Minibinder variants against an O-methyltransferase

The target is the O-methyltransferase/aklanonic acid methyltransferase from Nocardiopsaceae.

Target sequence: MTPPRAGYEASYSRSADGWDPHIAHFTTFGARLVELADPRPGERVLDVGAGRGACLFPAAGRVGPQGRVDGVDLAERMVECLAADIAERGVRNATARRMDAQALTVPDASYDVVTCAFTLFILPDPAAAAAGFLRALRPGGRCAVSVPDGPLRPAGLWDVERLYHSYARRLLDGSAPVLMPDFDLDPAALLADAGFTRVEAAEEVREFVFPSVDAWWEWTWTVNVRAFYERLPPPLLEEMRREAFAMLAPLVPDEGLPAVAGARFATAVRPPAPGSPRRM

Starting binder sequence: MTRKEINKRVKEYVKILDRLNEGKRDEKTLKIMKKKYDELLKLVEENEDKMDYEVLFFTYFYLGYIKQEMNK

Modelled complex:
């Protein structure tokens, strides 16, 4: 019996407490996804893969006190941190619950808007998730999703990618498999295949600057590369860290460490029930 | 070869190798697995500069796993 490839749930749970430090990477793209989804006062939003609330919080602001945002995430620690953040911020129109994006248990046709940021590309069955988004929406409801266009990449004069490559071959010595991220997942095609209409796509790039080498290192523990760090023997991980810091330290005093990240967005509409008048 | 083409090829190899690894463990299957392993490794080594580093990491990690499976 071949062991199944592990999902990302446990890794993201370990990342939750220190999530997205220093550069607001997920917050930036989450706010943009919510702009595209355009939830209106009084509407109900389901935020799938809510994490620490990059979509949930701006959506809660837009729908106002007569609306609601329900955030779901499979990573238990993400849900705990999000619930604590909701309470600490005094946000009265949002919730956080543990739920698998691929097997949503919300009532059919109970939401006006579904958002799902940076989640589909790491799911074993993103088609099942998209089908669930369709079912969760009322007829005429809207879906907005995003996936990264590759990992965050260095810009300017620094390049840790070759360093990471030089340690990656050490993984040829074996370990349990991890589900590979699908950076080429086409979110518009996924929504169209699930039965959504009025599918629109966009691509955007954002620039970020890490203020220090420590800031960059801390941030990398919140993303998929964490799984790689956790599988290196500790002496090799510390060796890699020391080499990265030595390479990067001369660059930081003047400009920090510039980086770029891209995202692919898709928006779509659940079609009206057959024979029903179109809502205008 | 573009990044999208490389990623597609990697996914195809992983699917084939997973299926072979789940199947009958006989000499014929292991020979096919070794051939596909060697092809995937070559693809990755020839295209490292074009690959997303996360895909590169997880592809090498996968190759290590399959190598150990073939040697069981």
């Amino acid at each position: 019996m071949t062991p199944p490839r592990a999902g990302y749930e446990a890794s993201y749970s370990r990342s939750a407490d220190g999530w997205d430090p220093h550069i607001a990477h997920f917050t930036t793209f989450g706010a943009r996804l919510v702009e595209l989804a355009d939830p209106r006062p009084g509407e109900r939003v389901l935020d799938v893969g809510a994490g620490r609330g990059a979509c949930l919080f701006p959506a809660a602001g837009r729908v106002g006190p007569q609306g609601r945002v329900d955030g779901v995430d499979l990573a238990e620690r993400m849900v705990e941190c999000l619930a604590a953040d909701i309470a600490e911020r005094g946000v009265r129109n949002a919730t956080a619950r543990r739920m698998d994006a691929q097997a949503l248990t919300v009532p059919d046709a109970s939401y006006d808007v579904v958002t799902c940021a940076f989640t589909l590309f790491i799911l074993p069955d993103p088609a099942a998730a998209a089908a669930g988004f369709l079912r969760a929406l009322r007829p005429g409801g809207r879906c907005a999703v995003s996936v990264p266009d590759g990992p965050l990449r260095p810009a300017g004069l620094w390049d840790v990618e070759r360093l990471y490559h030089s340690y990656a071959r050490r993984l040829l010595d074996g370990s349990a498999p991890v589900l590979m991220p699908d950076f080429d997942l086409d979110p518009a095609a996924l929504l169209a295949d699930a039965g959504f209409t009025r599918v629109e796509a966009a691509e955007e790039v954002r620039e970020f600057v890490f203020p220090s080498v420590d800031a960059w290192w801390e941030w990398t523990w919140t993303v998929n590369v964490r799984a790689f760090y956790e599988r290196l023997p500790p002496p090799l991980l510390e060796e890699m860290r020391r080499e990265a810091f030595a390479m990067l330290a001369p660059l930081v005093p003047d400009e920090g460490l510039p980086a770029v990240a891209g995202a692919r967005f898709a928006t779509a509409v659940r079609p009206p029930a057959p024979g029903s008048p179109r809502r205008m | 070869m573009t990044r999208k083409e490389i990623n597609k090829r990697v996914k195809e190899y992983v699917k084939i190798l997973d299926r072979l690894n789940e199947g009958k463990r006989d000499e014929k299957t292991l020979k096919i697995m070794k051939k596909k392993y060697d092809e995937l490794l070559k693809l990755v080594e020839e295209n490292e500069d074009k690959m997303d580093y996360e895909v590169l990491f997880f592809t090498y990690f996968y190759l290590g796993y399959i190598k150990q499976e073939m040697n069981k």

All structures and effects on binding are computed, and none has been tested by experiment.

1. F57->I + F58->N replaces two aromatic residues in binder helix 3. F57 lies against target Y164, A168, V225 and F228, and F58 against target V178, M180, P181 and A227. Predicted binding deteriorates, and the starting binder remains the parent sequence. The mutant has no reliably modeled placement. Lost hydrophobic packing is a likely cause, though the two effects cannot be separated here.

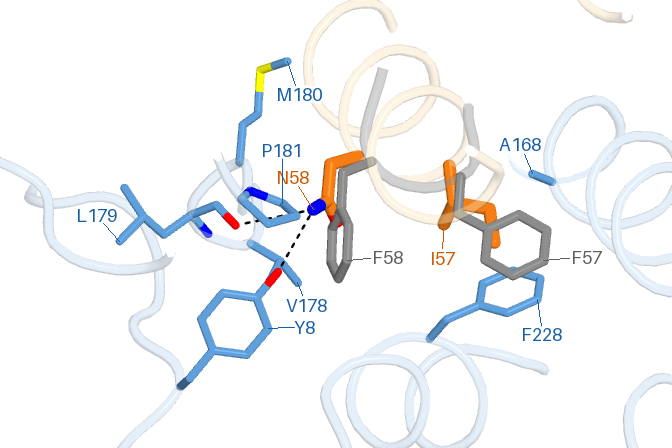
F57->I + F58->N near target A168, V178, P181 and F228, with old side chains gray, new ones orange and target residues blue. Only one of the repeated predictions is pictured each time, with dashes for its possible hydrogen bonds; the text goes by what most predictions agree on, which may be fewer bonds.

2. L56->V + F57->V shrinks binder L56, which touches target H165, and the ring that meets target Y164, A168, V225 and F228. Against the parent sequence, predicted binding is far stronger, and both replacements are carried forward. V56 still meets H165, while V57 trades V225 for H165. Binder E45 loses its salt bridge to target R169. Smaller nonpolar side chains may seat the helix better, but neither can be credited alone.

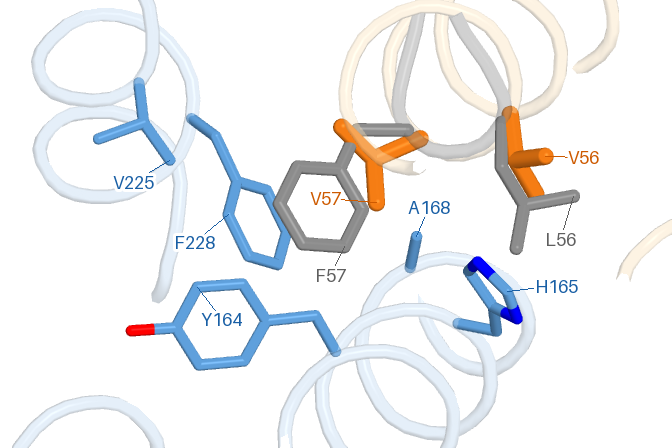
L56->V + F57->V beside target Y164, H165, A168, V225 and F228.

3. F58->S + Y62->V removes two binder rings: F58 sits among target Y8, V178, P181, N224, A227 and F228, and Y62 rests on target P177. The mutant is predicted to lose much affinity and is set aside. Its position on the target is uncertain. Both mutants with a small polar residue at 58 fare poorly, suggesting a need for nonpolar bulk, although each carries a second replacement.

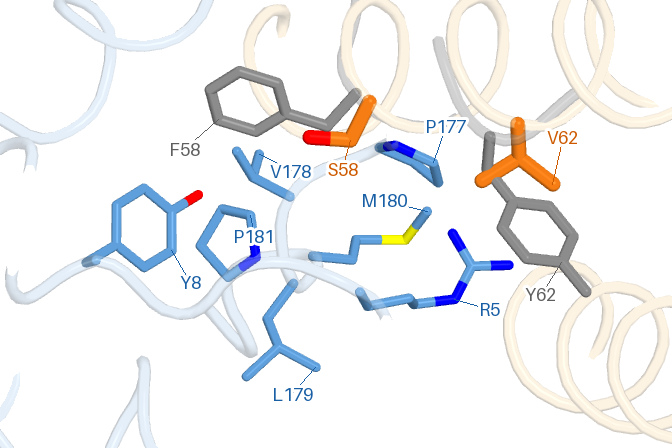
F58->S + Y62->V with target Y8, P177, V178 and P181.

4. R3->Q + D18->P alters binder helix 1. R3 forms a salt bridge with target D184 and lies near the like charge of target R264, while D18 has no consistent partner. Modeled binding deteriorates, so the parent sequence stays. Q3 only grazes D184, and binder P18, E22 and Y65 pick up target M1. The lost salt bridge, a proline straining the helix, or both may be responsible.

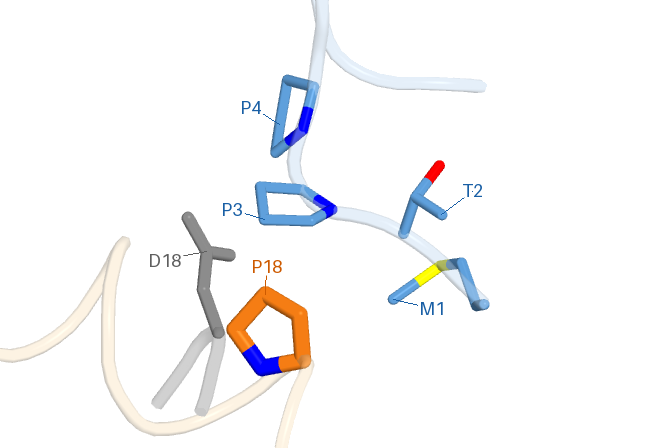
D18->P beside target M1, T2, P3 and P4.

5. D52->T + Y60->F changes binder loop residue D52, which touches target P151 and F183 and pairs with target R153, and binder Y60, which lies on target A168, R169 and L172. Predicted binding is equivalent to that of the parent sequence, which is retained. T52 keeps only P151, whereas F60 keeps the tyrosine's partners. Binder R3 and N7 lose their bonds to target D184, perhaps offset by new packing on target M180, D182 and F183.

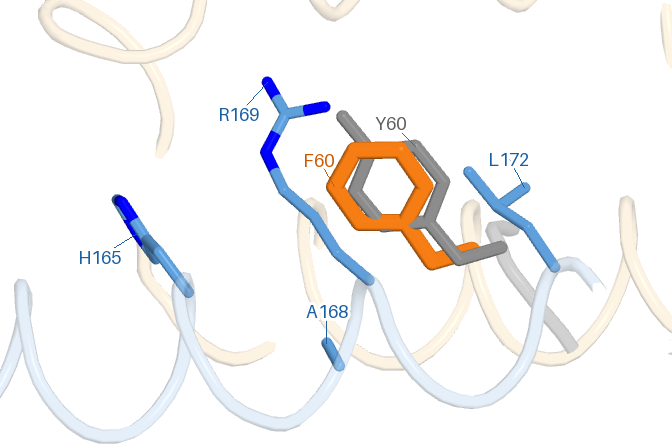
Y60->F with target H165, A168, R169 and L172.

6. K4->N removes a positive charge from binder helix 1, where it touches target D184. The mutant is expected to keep its affinity and is not adopted. N4 also touches D184, and binder R3 gains a salt bridge to target D149. The lysine's charge appears dispensable.

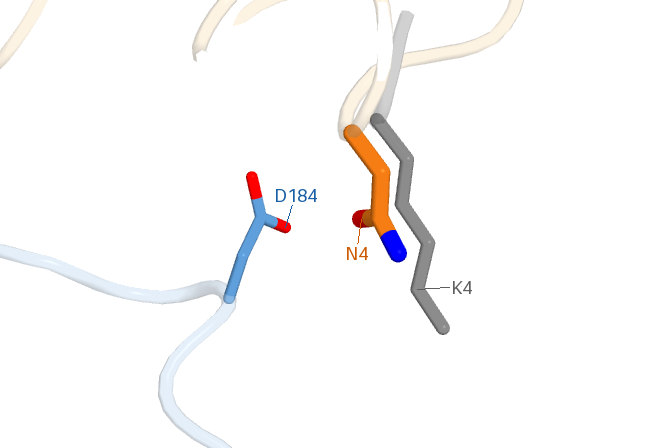
K4->N next to target D184.

7. V56->T + V57->K replaces the binder valines that both touch target H165, with V57 also meeting target Y164, A168 and F228. Predicted binding deteriorates sharply, and the valines stay. No trustworthy bound arrangement emerges. Burying a lysine's charge among largely nonpolar residues is probably costly, though the polar threonine may contribute.

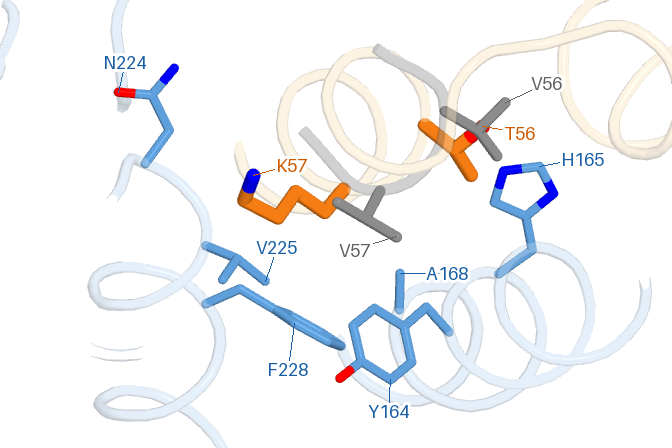
V56->T + V57->K near target Y164, H165, A168 and F228.

8. V57->I adds a carbon to the binder side chain facing target Y164, H165, A168 and F228. Compared with the parent sequence, computed binding is equivalent, and valine is kept. I57 holds these contacts except H165, which binder Y53 picks up while leaving target V225. This tolerance points to F58->N as the likelier problem in mutant 1, although position 56 differs between the two.

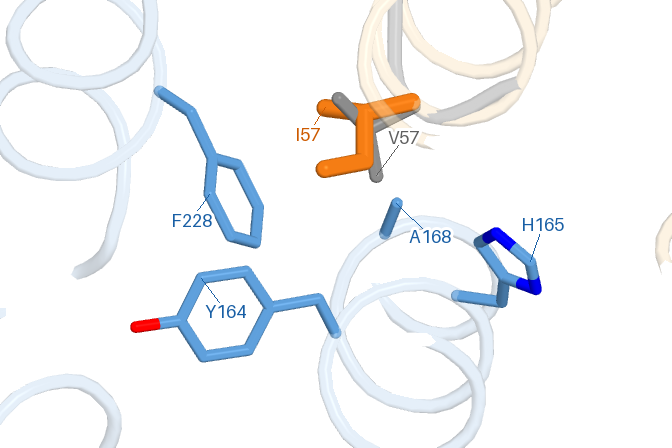
V57->I among target Y164, H165, A168 and F228.

9. Y65->G deletes a side chain of binder helix 3 that rests on target P177. The mutant loses predicted affinity and is dropped. G65 makes a backbone hydrogen bond to the backbone of target S175. This apparently cannot make up for the lost ring packing, and glycine may also loosen the helix.

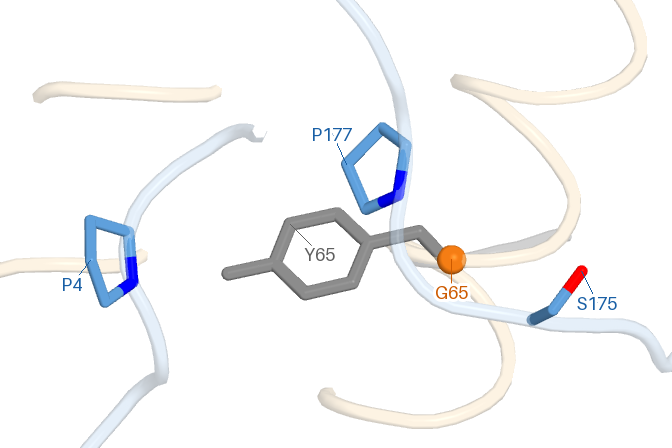
Y65->G with target P4, S175 and P177.

10. K67->W puts a large ring where the binder's lysine only brushes target L172. Predicted binding remains comparable, and the parent sequence is unchanged. W67 makes equally marginal contact, so its extra surface probably goes unused.

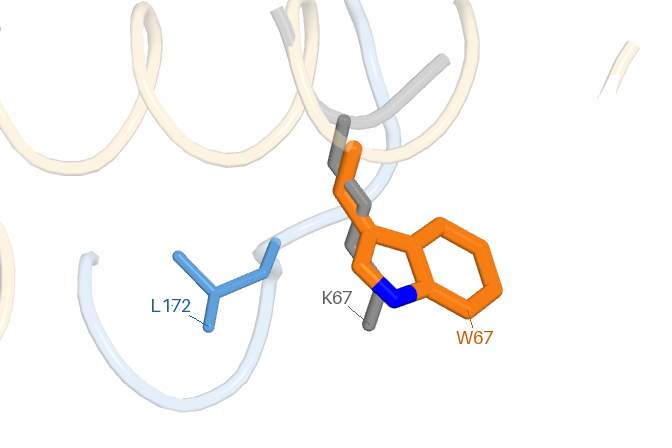
K67->W near target L172.

11. Q68->K adds a positive charge late in binder helix 3, where glutamine touches target G174. Relative to the parent sequence, modeled binding is stronger, and K68 is carried forward. It touches the same glycine, so the contacts do not explain the gain. Attraction to nearby target D173 is one possibility.

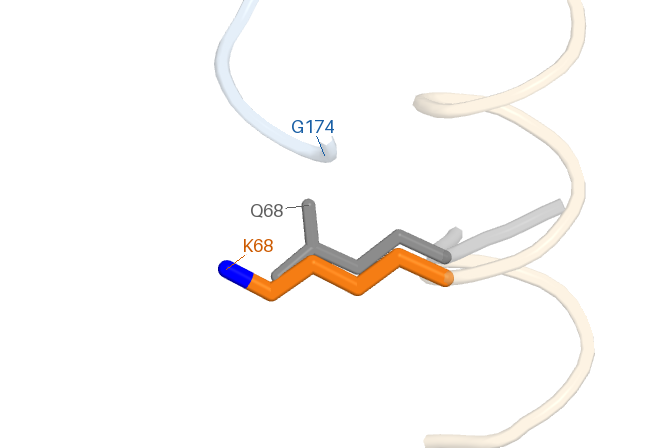
Q68->K beside target G174.

12. E48->K reverses a charge in binder helix 2, where E48 hydrogen-bonds to target H165 and forms a salt bridge with target R169. The mutant suffers a large predicted loss of affinity, so E48 stays. K48 still touches H165 but makes neither bond. A positive charge near R169 is probably unfavorable, and a renewed bridge from binder E45 to that arginine does not appear to compensate.

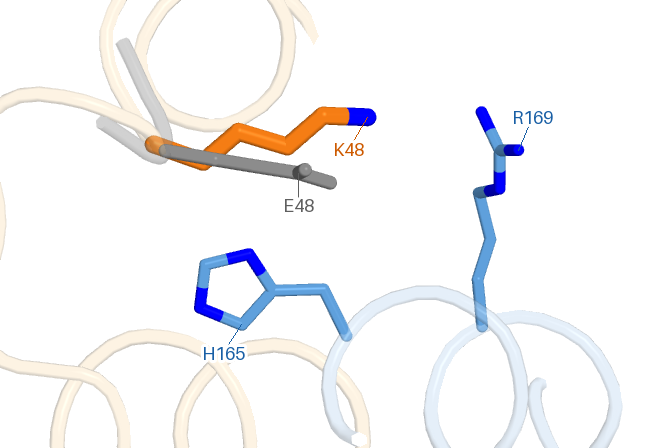
E48->K with target H165 and R169.

13. F61->Y adds a hydroxyl to the binder ring lying against target D173, F228 and R231. Computed binding deteriorates, and the replacement is discarded. Y61 hydrogen-bonds to R231 and touches target L171, but leaves D173 and F228. Accommodating the hydroxyl may draw the ring away from useful packing on F228.

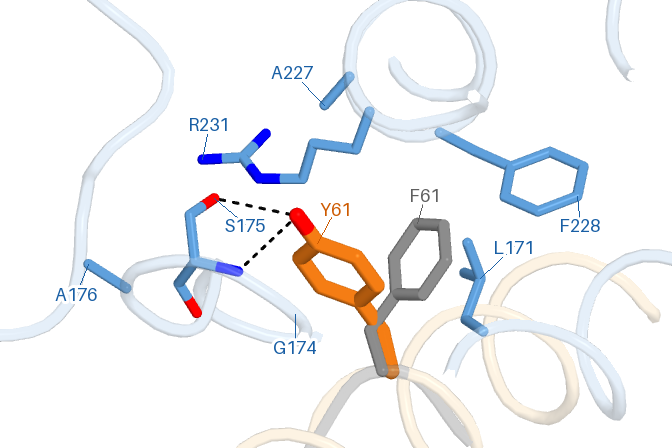
F61->Y near target L171, F228 and R231.

14. D49->W removes an acid in binder helix 2 that pairs with target R162. Predicted binding is about equal to that of the parent sequence, which stands. W49 only skims target W158 and R162, while binder Y65 gains contact with target S175. This salt bridge seems to matter less than the bonds made by binder E48.

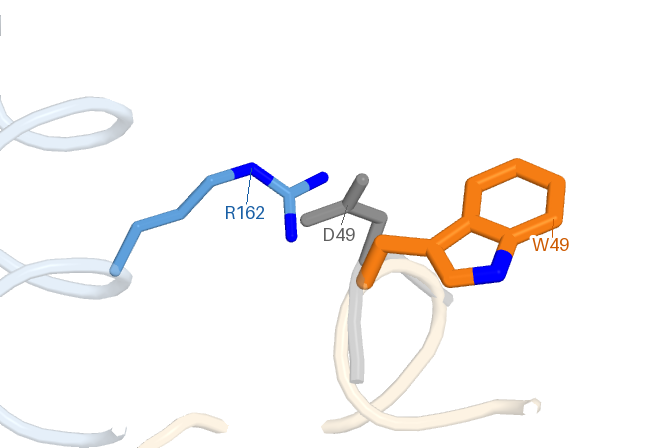
D49->W beside target R162.

15. Y60->F, now on its own, removes the hydroxyl from a binder ring touching target A168, R169 and L171. The mutant keeps its predicted affinity and is not taken forward. F60 exchanges L171 for target L172, and binder E45 pairs with R169. As mutant 5 also suggests, the hydroxyl appears to add little.

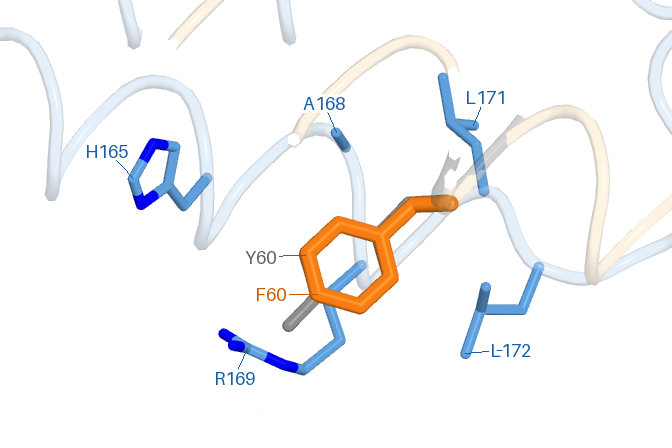
Y60->F against target A168, R169, L171 and L172.

16. F61->I puts a branched aliphatic side chain in place of the binder ring contacting target D173, F228 and R231. Predicted binding improves, and the mutant becomes the parent sequence. I61 retains F228 and R231 and reaches target L171 and V178, while binder L41 and L63 settle onto target L172. Unlike tyrosine, isoleucine adds nonpolar contacts without giving up F228, which may explain the difference.

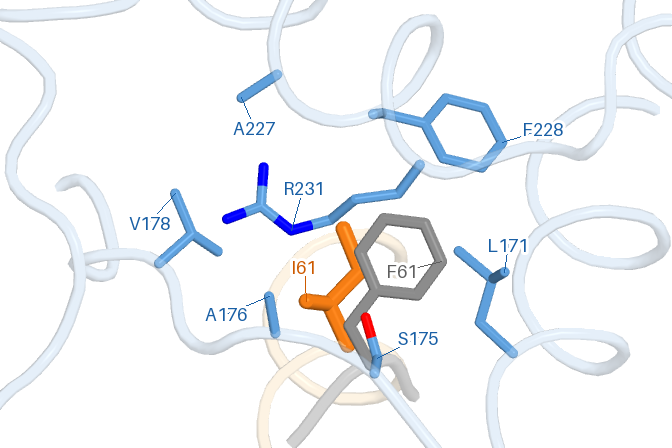
F61->I among target L171, V178, F228 and R231.

The best design overall carries L56->V + F57->V + F61->I + Q68->K. It is predicted to bind far better than the starting binder, with a confidently modeled interface.

Final binder sequence: MTRKEINKRVKEYVKILDRLNEGKRDEKTLKIMKKKYDELLKLVEENEDKMDYEVVVFTYIYLGYIKKEMNK

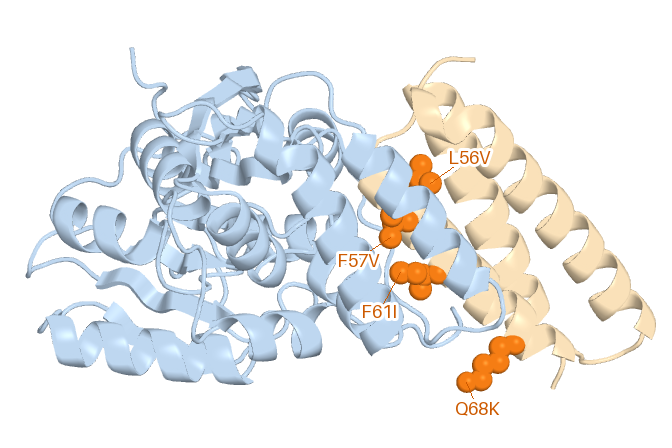
The final complex, with the target pale blue, the binder pale orange and side chains that differ from the start as orange spheres.

The predictions favor a binder whose helix 3 lays nonpolar side chains against the target helix spanning Y164 to L172, the loop around V178 and the helix bearing F228. On the binder, they favor valine at 56 together with valine or isoleucine at 57, and isoleucine over either ring tried at 61. They support keeping F58 and Y65, and accept tyrosine or phenylalanine at 60. Around this core, they favor glutamate at 48, facing target H165 and R169, and lysine at 68, although K68 has no clear contact in the final model. The replacements tried at binder positions 4, 49, 52 and 67 make little predicted difference.

The predictions argue against lysine at binder position 48, tyrosine at 61 and glycine at 65. On the less direct evidence of paired replacements, they also disfavor polar or charged residues at 56 to 58, valine at 62, and the loss of R3 combined with a proline in helix 1.